The target is a bacterial MarR family winged helix-turn-helix transcriptional regulator.

Target sequence: MECDIDMLERINEGLRLIHKKQELILDKVLTPYEITSLQFRIIFKVHKYGAIRVSQLAHKVDVLPSSLTRMVDHLVKNELLQRGYDKEDRRAVVIELTEKGNEVFTQVMDVYIQTASQYNLEDMESGVVTFMDFMKKLDGTMEELHPEKTT

Starting binder: SPPATPEEVEEVKEIIAGLSDFQDKLAAIIAGLVLNSPKLSDEQKVRKLNFALRLAKDPANKKMIRLLIRLFKAGQKKGAKQLGKIVLSYVLF

Folding the sequences together gives this model.
Amino acid sequence: MECDIDMLERINEGLRLIHKKQELILDKVLTPYEITSLQFRIIFKVHKYGAIRVSQLAHKVDVLPSSLTRMVDHLVKNELLQRGYDKEDRRAVVIELTEKGNEVFTQVMDVYIQTASQYNLEDMESGVVTFMDFMKKLDGTMEELHPEKTT
Amino acid sequence: SPPATPEEVEEVKEIIAGLSDFQDKLAAIIAGLVLNSPKLSDEQKVRKLNFALRLAKDPANKKMIRLLIRLFKAGQKKGAKQLGKIVLSYVLF
């Protein structure tokens, strides 16, 4: 009991710190490009999904449509994104990467990977094993709560 | 050392695109980071790549990580690092 609680807290703290570190790395990498981490996450989603409707993009990035519009306006002004219309529904605005936007995406990802690979990995294995063992135990608990209906 | 072949690059891209399970994605990320680490010795890299191989569940993912290990141990370190960067780029989105 007491040992399991300490392990859970260590795992959650580790995940929080990893996420925070990744955000700090991304923010640092993005400085020369004059875009925010949130704006880059928009570029990432557009790269992943291709030309995408504005409503779908707002959902994918989990932001209010008005906030998305302002961030997209900035990215369009900087020629990283462009607006168009869906071929099958001329009322639907789609967002896509420009050639410059794809170049920026590639450059940022390359620098991000180079920076992230400097993590100290010497002692990661025990933490990964502990985390995965916890996830397996959680899955077993969820099955006990919802037997037969989780198929 | 030689770069990864176009066939190796395309195989890795195809395998990564098919990964959906979190544990398999984590194994792939570990492999990519290990290959591109400036701090780990060659012996540490091999041990940690084998750890990533054991962590992976998907047979295609295991095949990919075995390829990375073979290239690294055969002295094709630049090819292995290149494939590792591709893995990281495609998994993170």

All structures and changes in binding described here come from prediction, not from measurement.

## Step 1

Q: The starting binder is our first template, the design to beat. What do the mutations L55W and F93D do to it?

A: The variant scores below it and has no reliable pose. Binder F93, the last residue, rests against target F44, and a charged aspartate is probably a poor substitute for its ring. Tryptophan also adds bulk where binder L55 only grazes target V128 and M132. The template stays.

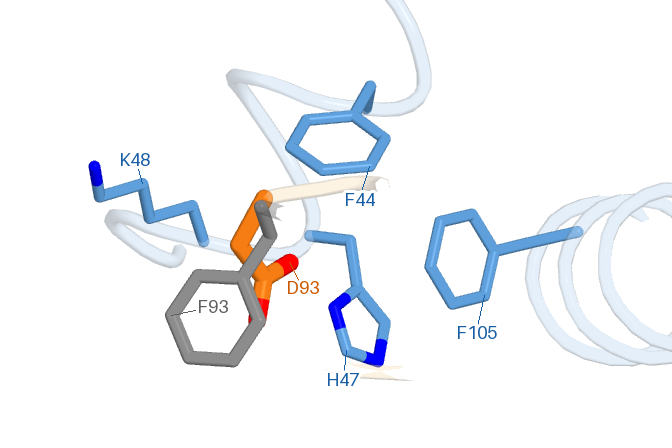
F93D overlaid on the earlier pose near target F44, H47, K48 and F105, with the old side chain gray, the new one orange and target residues blue. The close-ups each come from a single predicted structure, whose polar contacts are dashed; a bond that most other predictions lack is treated as absent in the text.

## Step 2

Q: What about F51E with L88E?

A: The modelled interface deteriorates, and the binder cannot be placed with confidence. Binder F51 lies against target E125, V128 and V129, and binder L88 against target I113. Both mutations put charge on largely nonpolar surfaces, and E51 may also repel target E125. Neither is kept.

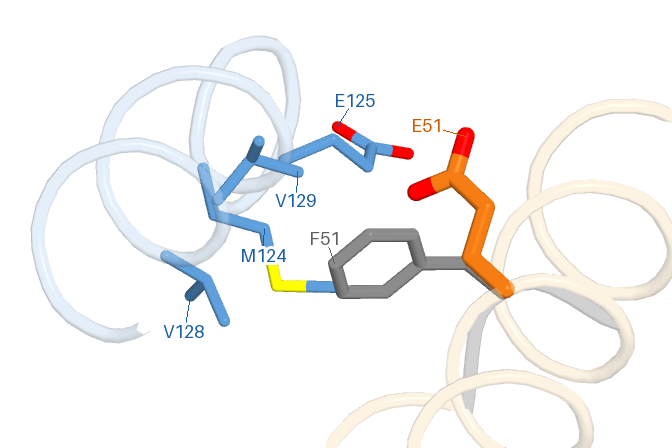
F51E overlaid on the earlier pose, with target M124, E125, V128 and V129.

## Step 3

Q: How does N36Q with L88I compare?

A: It comes out about level in the prediction. Binder N36 only brushes target S117, while the longer glutamine packs against both S117 and I113. Isoleucine preserves binder position 88's nonpolar contact with target I113. With no clear gain, the template is unchanged.

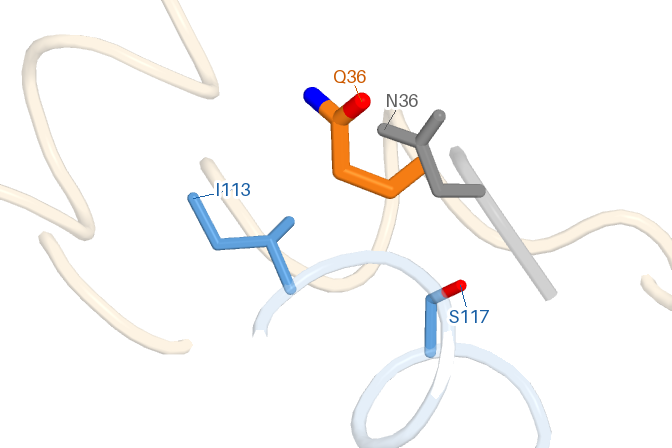
N36Q beside target I113 and S117.

## Step 4

Q: And if N36Q is paired with E43K?

A: This pair is predicted to boost binding greatly. Binder Q36 reaches target I113. Elsewhere, binder S89 meets target F105 and binder Y90 forms a backbone hydrogen bond with target K48, though binder L33 leaves target A116.

Binder position 43 has no lasting target contact before or after, so any effect of its charge reversal is presumably indirect. Neither mutation is tested alone, and both enter the new template.

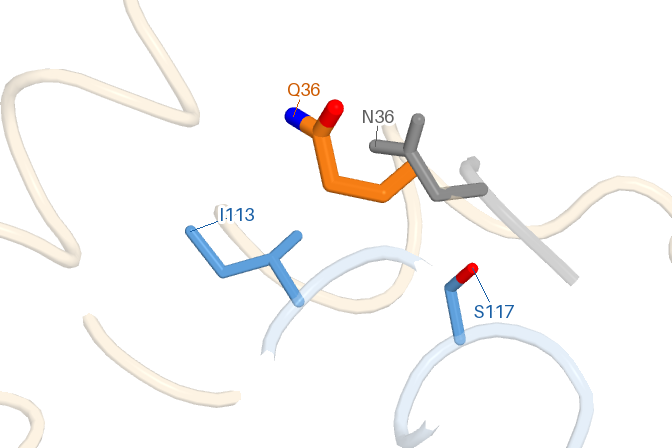
N36Q with target I113 and S117.

## Step 5

Q: What follows from K48Y and L88F?

A: The design falls far behind in the prediction and adopts a different pose. Binder K48 hydrogen-bonds to the backbone of target L121 and E122, packs against them and M124, and forms a salt bridge with target E125. Tyrosine lacks the positive charge and merely skims target M132. Binder F88 ends up on target I18 instead of I113. Both are dropped.

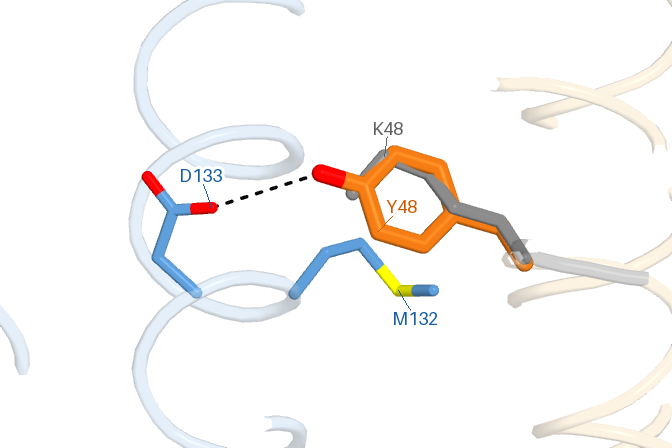
K48Y near target M132 and D133, with the old binder overlaid on the new pose.

## Step 6

Q: How do Q23E and F93M fare?

A: The calculation strongly disfavors them and finds no dependable pose. In the template, binder F93 nestles among target L26, F40, R41, F44, M109 and Y112, a pocket rich in aromatics that flexible methionine may fill less well. Q23E meanwhile adds charge where the binder touches target M132. The template holds.

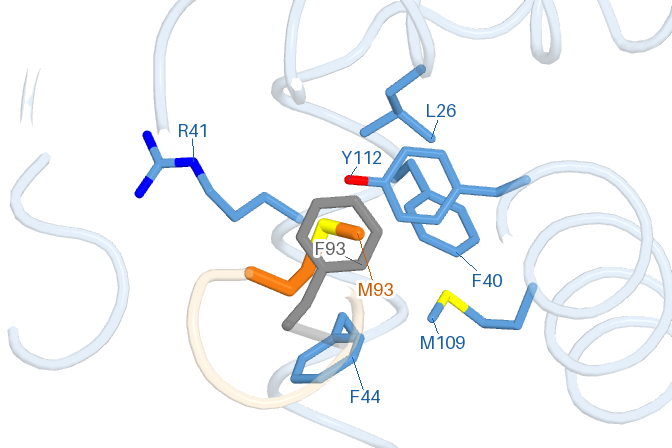
F93M with target L26, F40, R41, F44, M109 and Y112.

## Step 7

Q: What happens with the neighboring mutations L33H and V34L?

A: The variant scores far below the template. Binder L33 lightly touches target A116 and L121, and histidine retains only the latter. Binder L34 loses valine's faint contacts with target L121 and M124. Binder I30 and L92 also part from target V128 and M109, suggesting that these peripheral positions help seat the binder. Neither mutation stays.

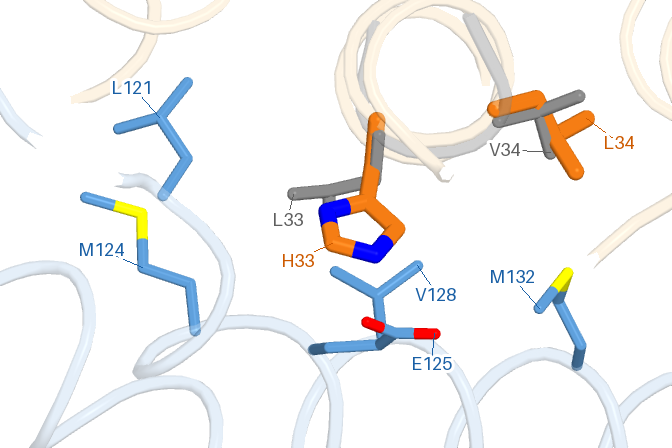
L33H and V34L near target L121, M124, E125 and V128, with the old binder overlaid on the new pose.

## Step 8

Q: Where do Q36H and S89N leave the design?

A: The modelled interface improves. Binder H36 keeps the contact with target I113, while N89, larger than serine, touches target M109 as well as F105. Binder L33 and K85 regain packing on target A116 and I113. A closer fit along this target helix may explain the gain, and both mutations join the template.

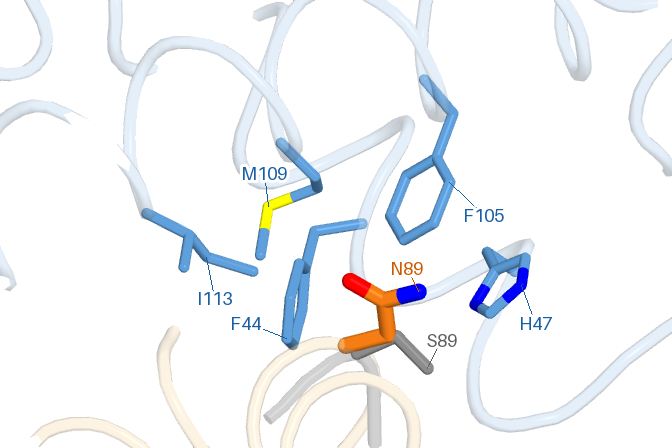
S89N with target F44, H47, F105, M109 and I113.

## Step 9

Q: What is the effect of L26Y with L88S?

A: They are predicted to diminish binding sharply, and no trustworthy pose emerges. Binder L26 only grazes target V128, but that need not mean there is room for tyrosine. Serine at binder position 88 offers little nonpolar surface to target I113. The template is retained.

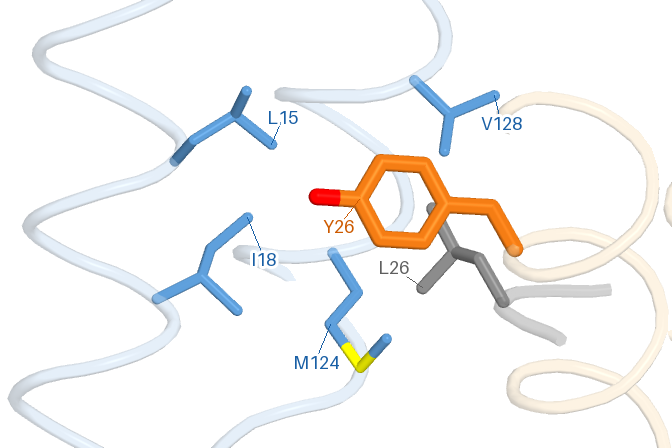
L26Y with target L15, I18, M124 and V128.

## Step 10

Q: How about L26V and K85R?

A: The pair comes out behind in the prediction. Binder R85 keeps lysine's salt bridge to target D110 and packing on I113, and adds packing on M109 and D110. However, the shorter binder V26 no longer reaches target V128, and binder K48 and Y90 lose packing on target L121 and H47. These losses may outweigh the local gain, and both mutations are set aside.

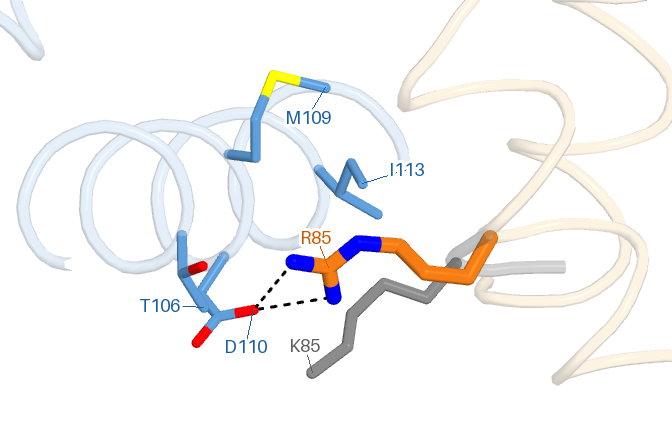
K85R with target T106, M109, D110 and I113.

## Step 11

Q: What do I16A and A17K do in the binder's first helix?

A: The calculation favors them, and this becomes the template. Neither original residue holds a target contact, A16 makes none, and binder K17 only brushes target K48. Binder P38 and N89 even lose packing on target S117 and M109. The contacts do not explain the gain.

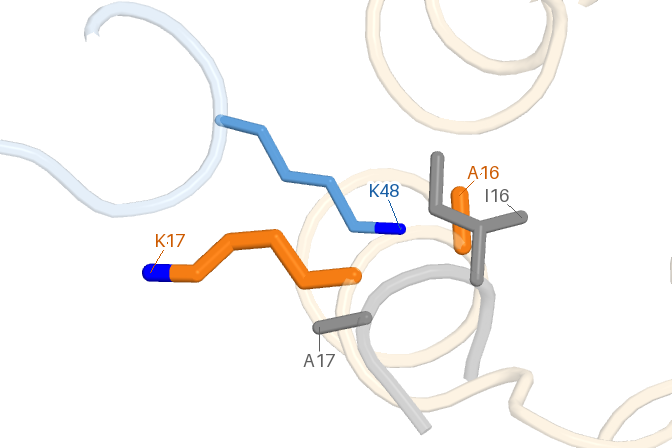
I16A and A17K, with target K48.

## Step 12

Q: What results from K25E with F93M?

A: The modelled interface deteriorates badly. K25E removes a positive binder charge close to target K48, which looks sensible. But binder M93, while still touching target L26, F40, F44 and Y112, loses the ring's contacts with Q22, R41 and M109, so the pocket may be underfilled. Binder K48 also loses its hydrogen bond to target L121. Despite new contacts near the target's C-terminus, the template stands.

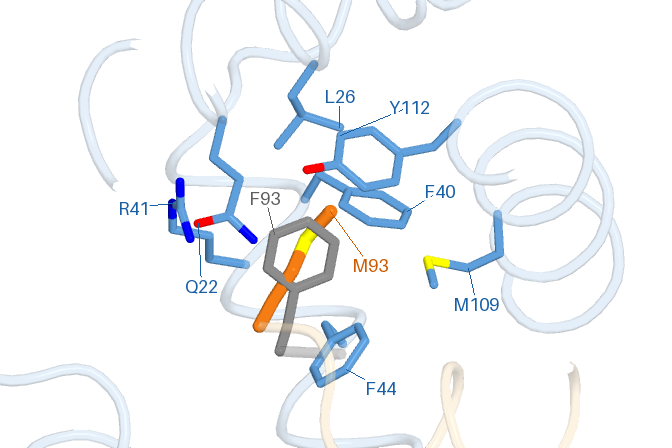
F93M with target Q22, L26, F40, R41, F44, M109 and Y112.

## Step 13

Q: How does the binder respond to K48E and F93Q?

A: It scores far below the template, with its placement uncertain. K48E puts a negative charge where the binder's lysine pairs with target E125, probably turning attraction into repulsion. F93Q offers a polar amide to a mostly nonpolar pocket. Neither is carried forward.

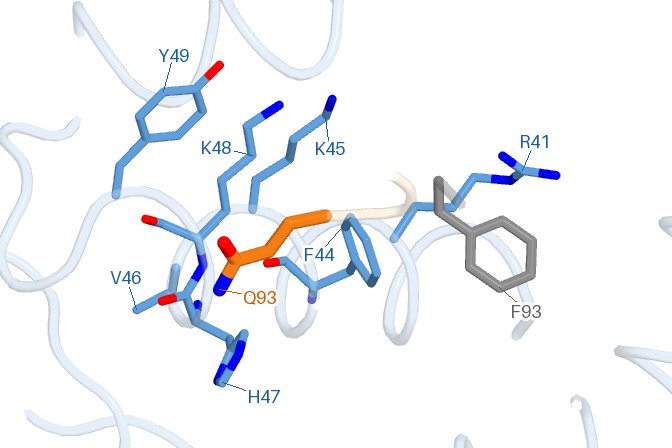
F93Q overlaid on the earlier pose, with target R41, F44, K45, H47 and K48.

## Step 14

Q: What comes of L55V and L88K?

A: The calculation heavily disfavors the pair. Binder V55 keeps target V128 and adds M132, and binder K88 still lies on target I113, though it brings a charge to that nonpolar spot. Binder H36 and K48 lose backbone hydrogen bonds with target S117 and L121, which may matter more than the packing gained. The template remains.

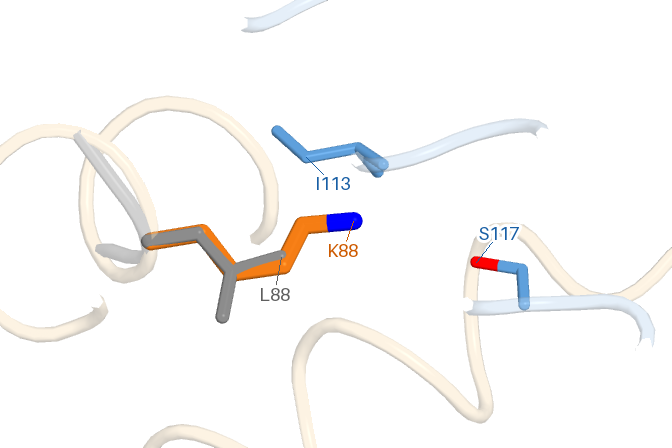
L88K with target I113 and S117.

## Step 15

Q: What about K17R together with K48P?

A: Predicted binding is greatly diminished, and the pose shifts. Proline cannot supply binder K48's hydrogen bonds or salt bridge, and may distort its helix. It holds no target contact, and binder R17 loses lysine's light touch on target K48. Both are discarded.

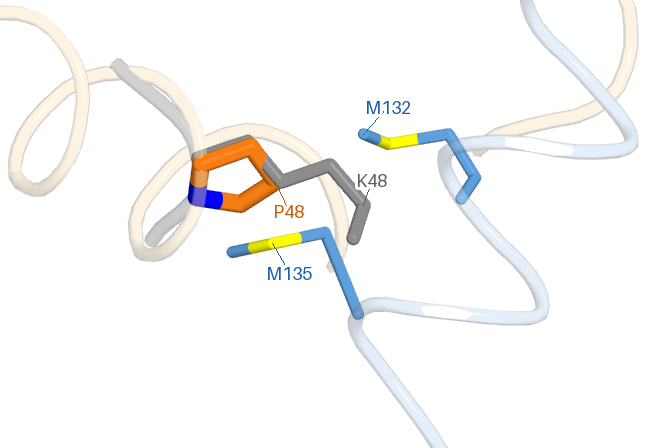
K48P near target M132 and M135, with the old binder overlaid on the new pose.

## Step 16

Q: How does F51E fare alongside L88Y?

A: It comes out far behind in the prediction, without a credible pose. As in step 2, glutamate replaces the binder ring that covers target E125, V128 and V129. Tyrosine may also be too bulky for binder L88's place on target I113, so either could be responsible. The template is unchanged.

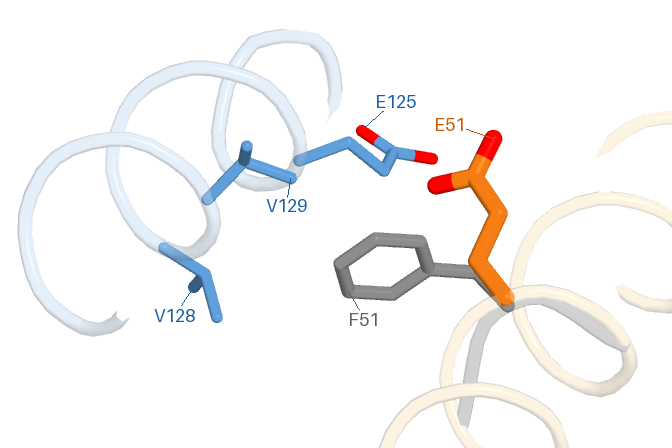
F51E overlaid on the earlier pose, with target E125, V128 and V129.

## Step 17

Q: What do N89W and F93Y bring?

A: The variant scores far below the template. Binder W89 adds target H47 and M109 to its contact with F105, but binder Y93 loses target F40, M109 and Y112. The added hydroxyl, or crowding from the nearby tryptophan, may keep the ring from settling into its pocket. Neither is adopted.

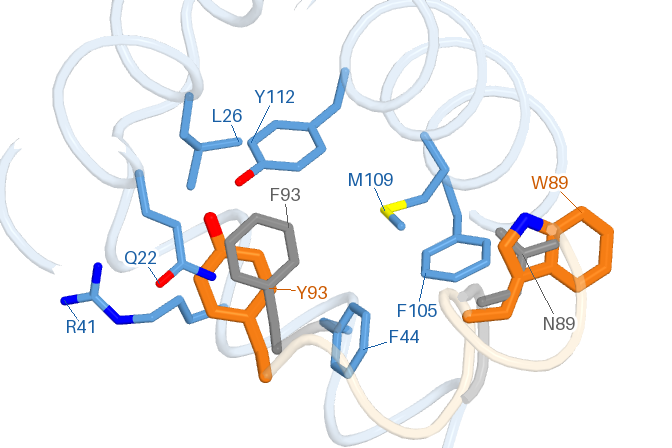
F93Y and N89W with target Q22, L26, R41, F44, F105, M109 and Y112.

## Step 18

Q: What is the outcome of L33M with K48I?

A: The modelled interface deteriorates severely, and the binder shifts. Binder I48 has no lasting target contact, consistent with this site needing lysine's reach and charged tip. Binder M33 trades packing on target A116 for glancing contacts with L121 and V128. The template is kept.

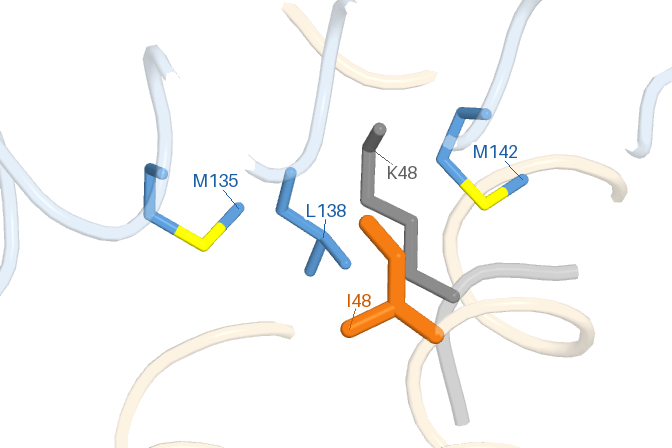
K48I near target M135, L138 and M142, with the old binder overlaid on the new pose.

## What the predictions favor

The best design is the template from step 11, carrying I16A, A17K, N36H, E43K and S89N. It scores far above the start, with a confidently modelled interface.

Final binder: SPPATPEEVEEVKEIAKGLSDFQDKLAAIIAGLVLHSPKLSDKQKVRKLNFALRLAKDPANKKMIRLLIRLFKAGQKKGAKQLGKIVLNYVLF

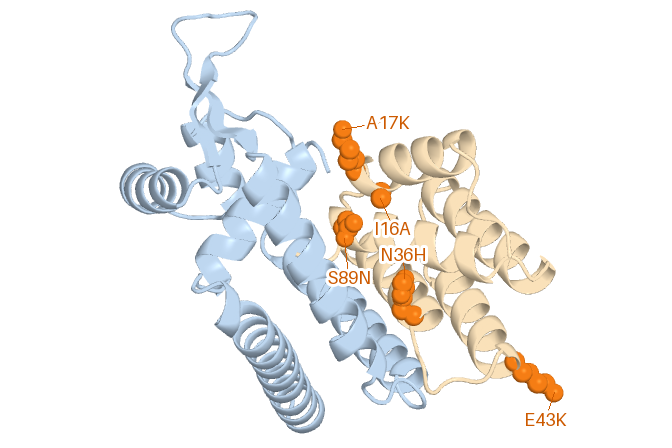
The final complex, with the target pale blue, the binder pale orange and side chains that differ from the start shown as orange spheres.

Because mutations come in pairs, preferences at single positions are inferences. The predictions favor phenylalanine at binder position 93, filling the pocket around target F40, F44, M109 and Y112, and lysine at binder position 48, linking the backbone of target L121 and E122 with the charge of E125.

Between and around these anchors, they favor nonpolar packing: binder F51 on target V128 and V129, F22 on target F131 and M132, and leucine, or possibly isoleucine, at binder position 88 on target I113. Binder H36 and N89 fit against target I113 and F105, while binder K85 pairs with target D110.

The calculations argue against replacing either anchor, putting an acid at binder position 51, or making position 88 charged, small and polar, or aromatic. They also caution against treating lightly touching binder residues such as L26 and L33 as free to change, since the variants that alter them all score lower.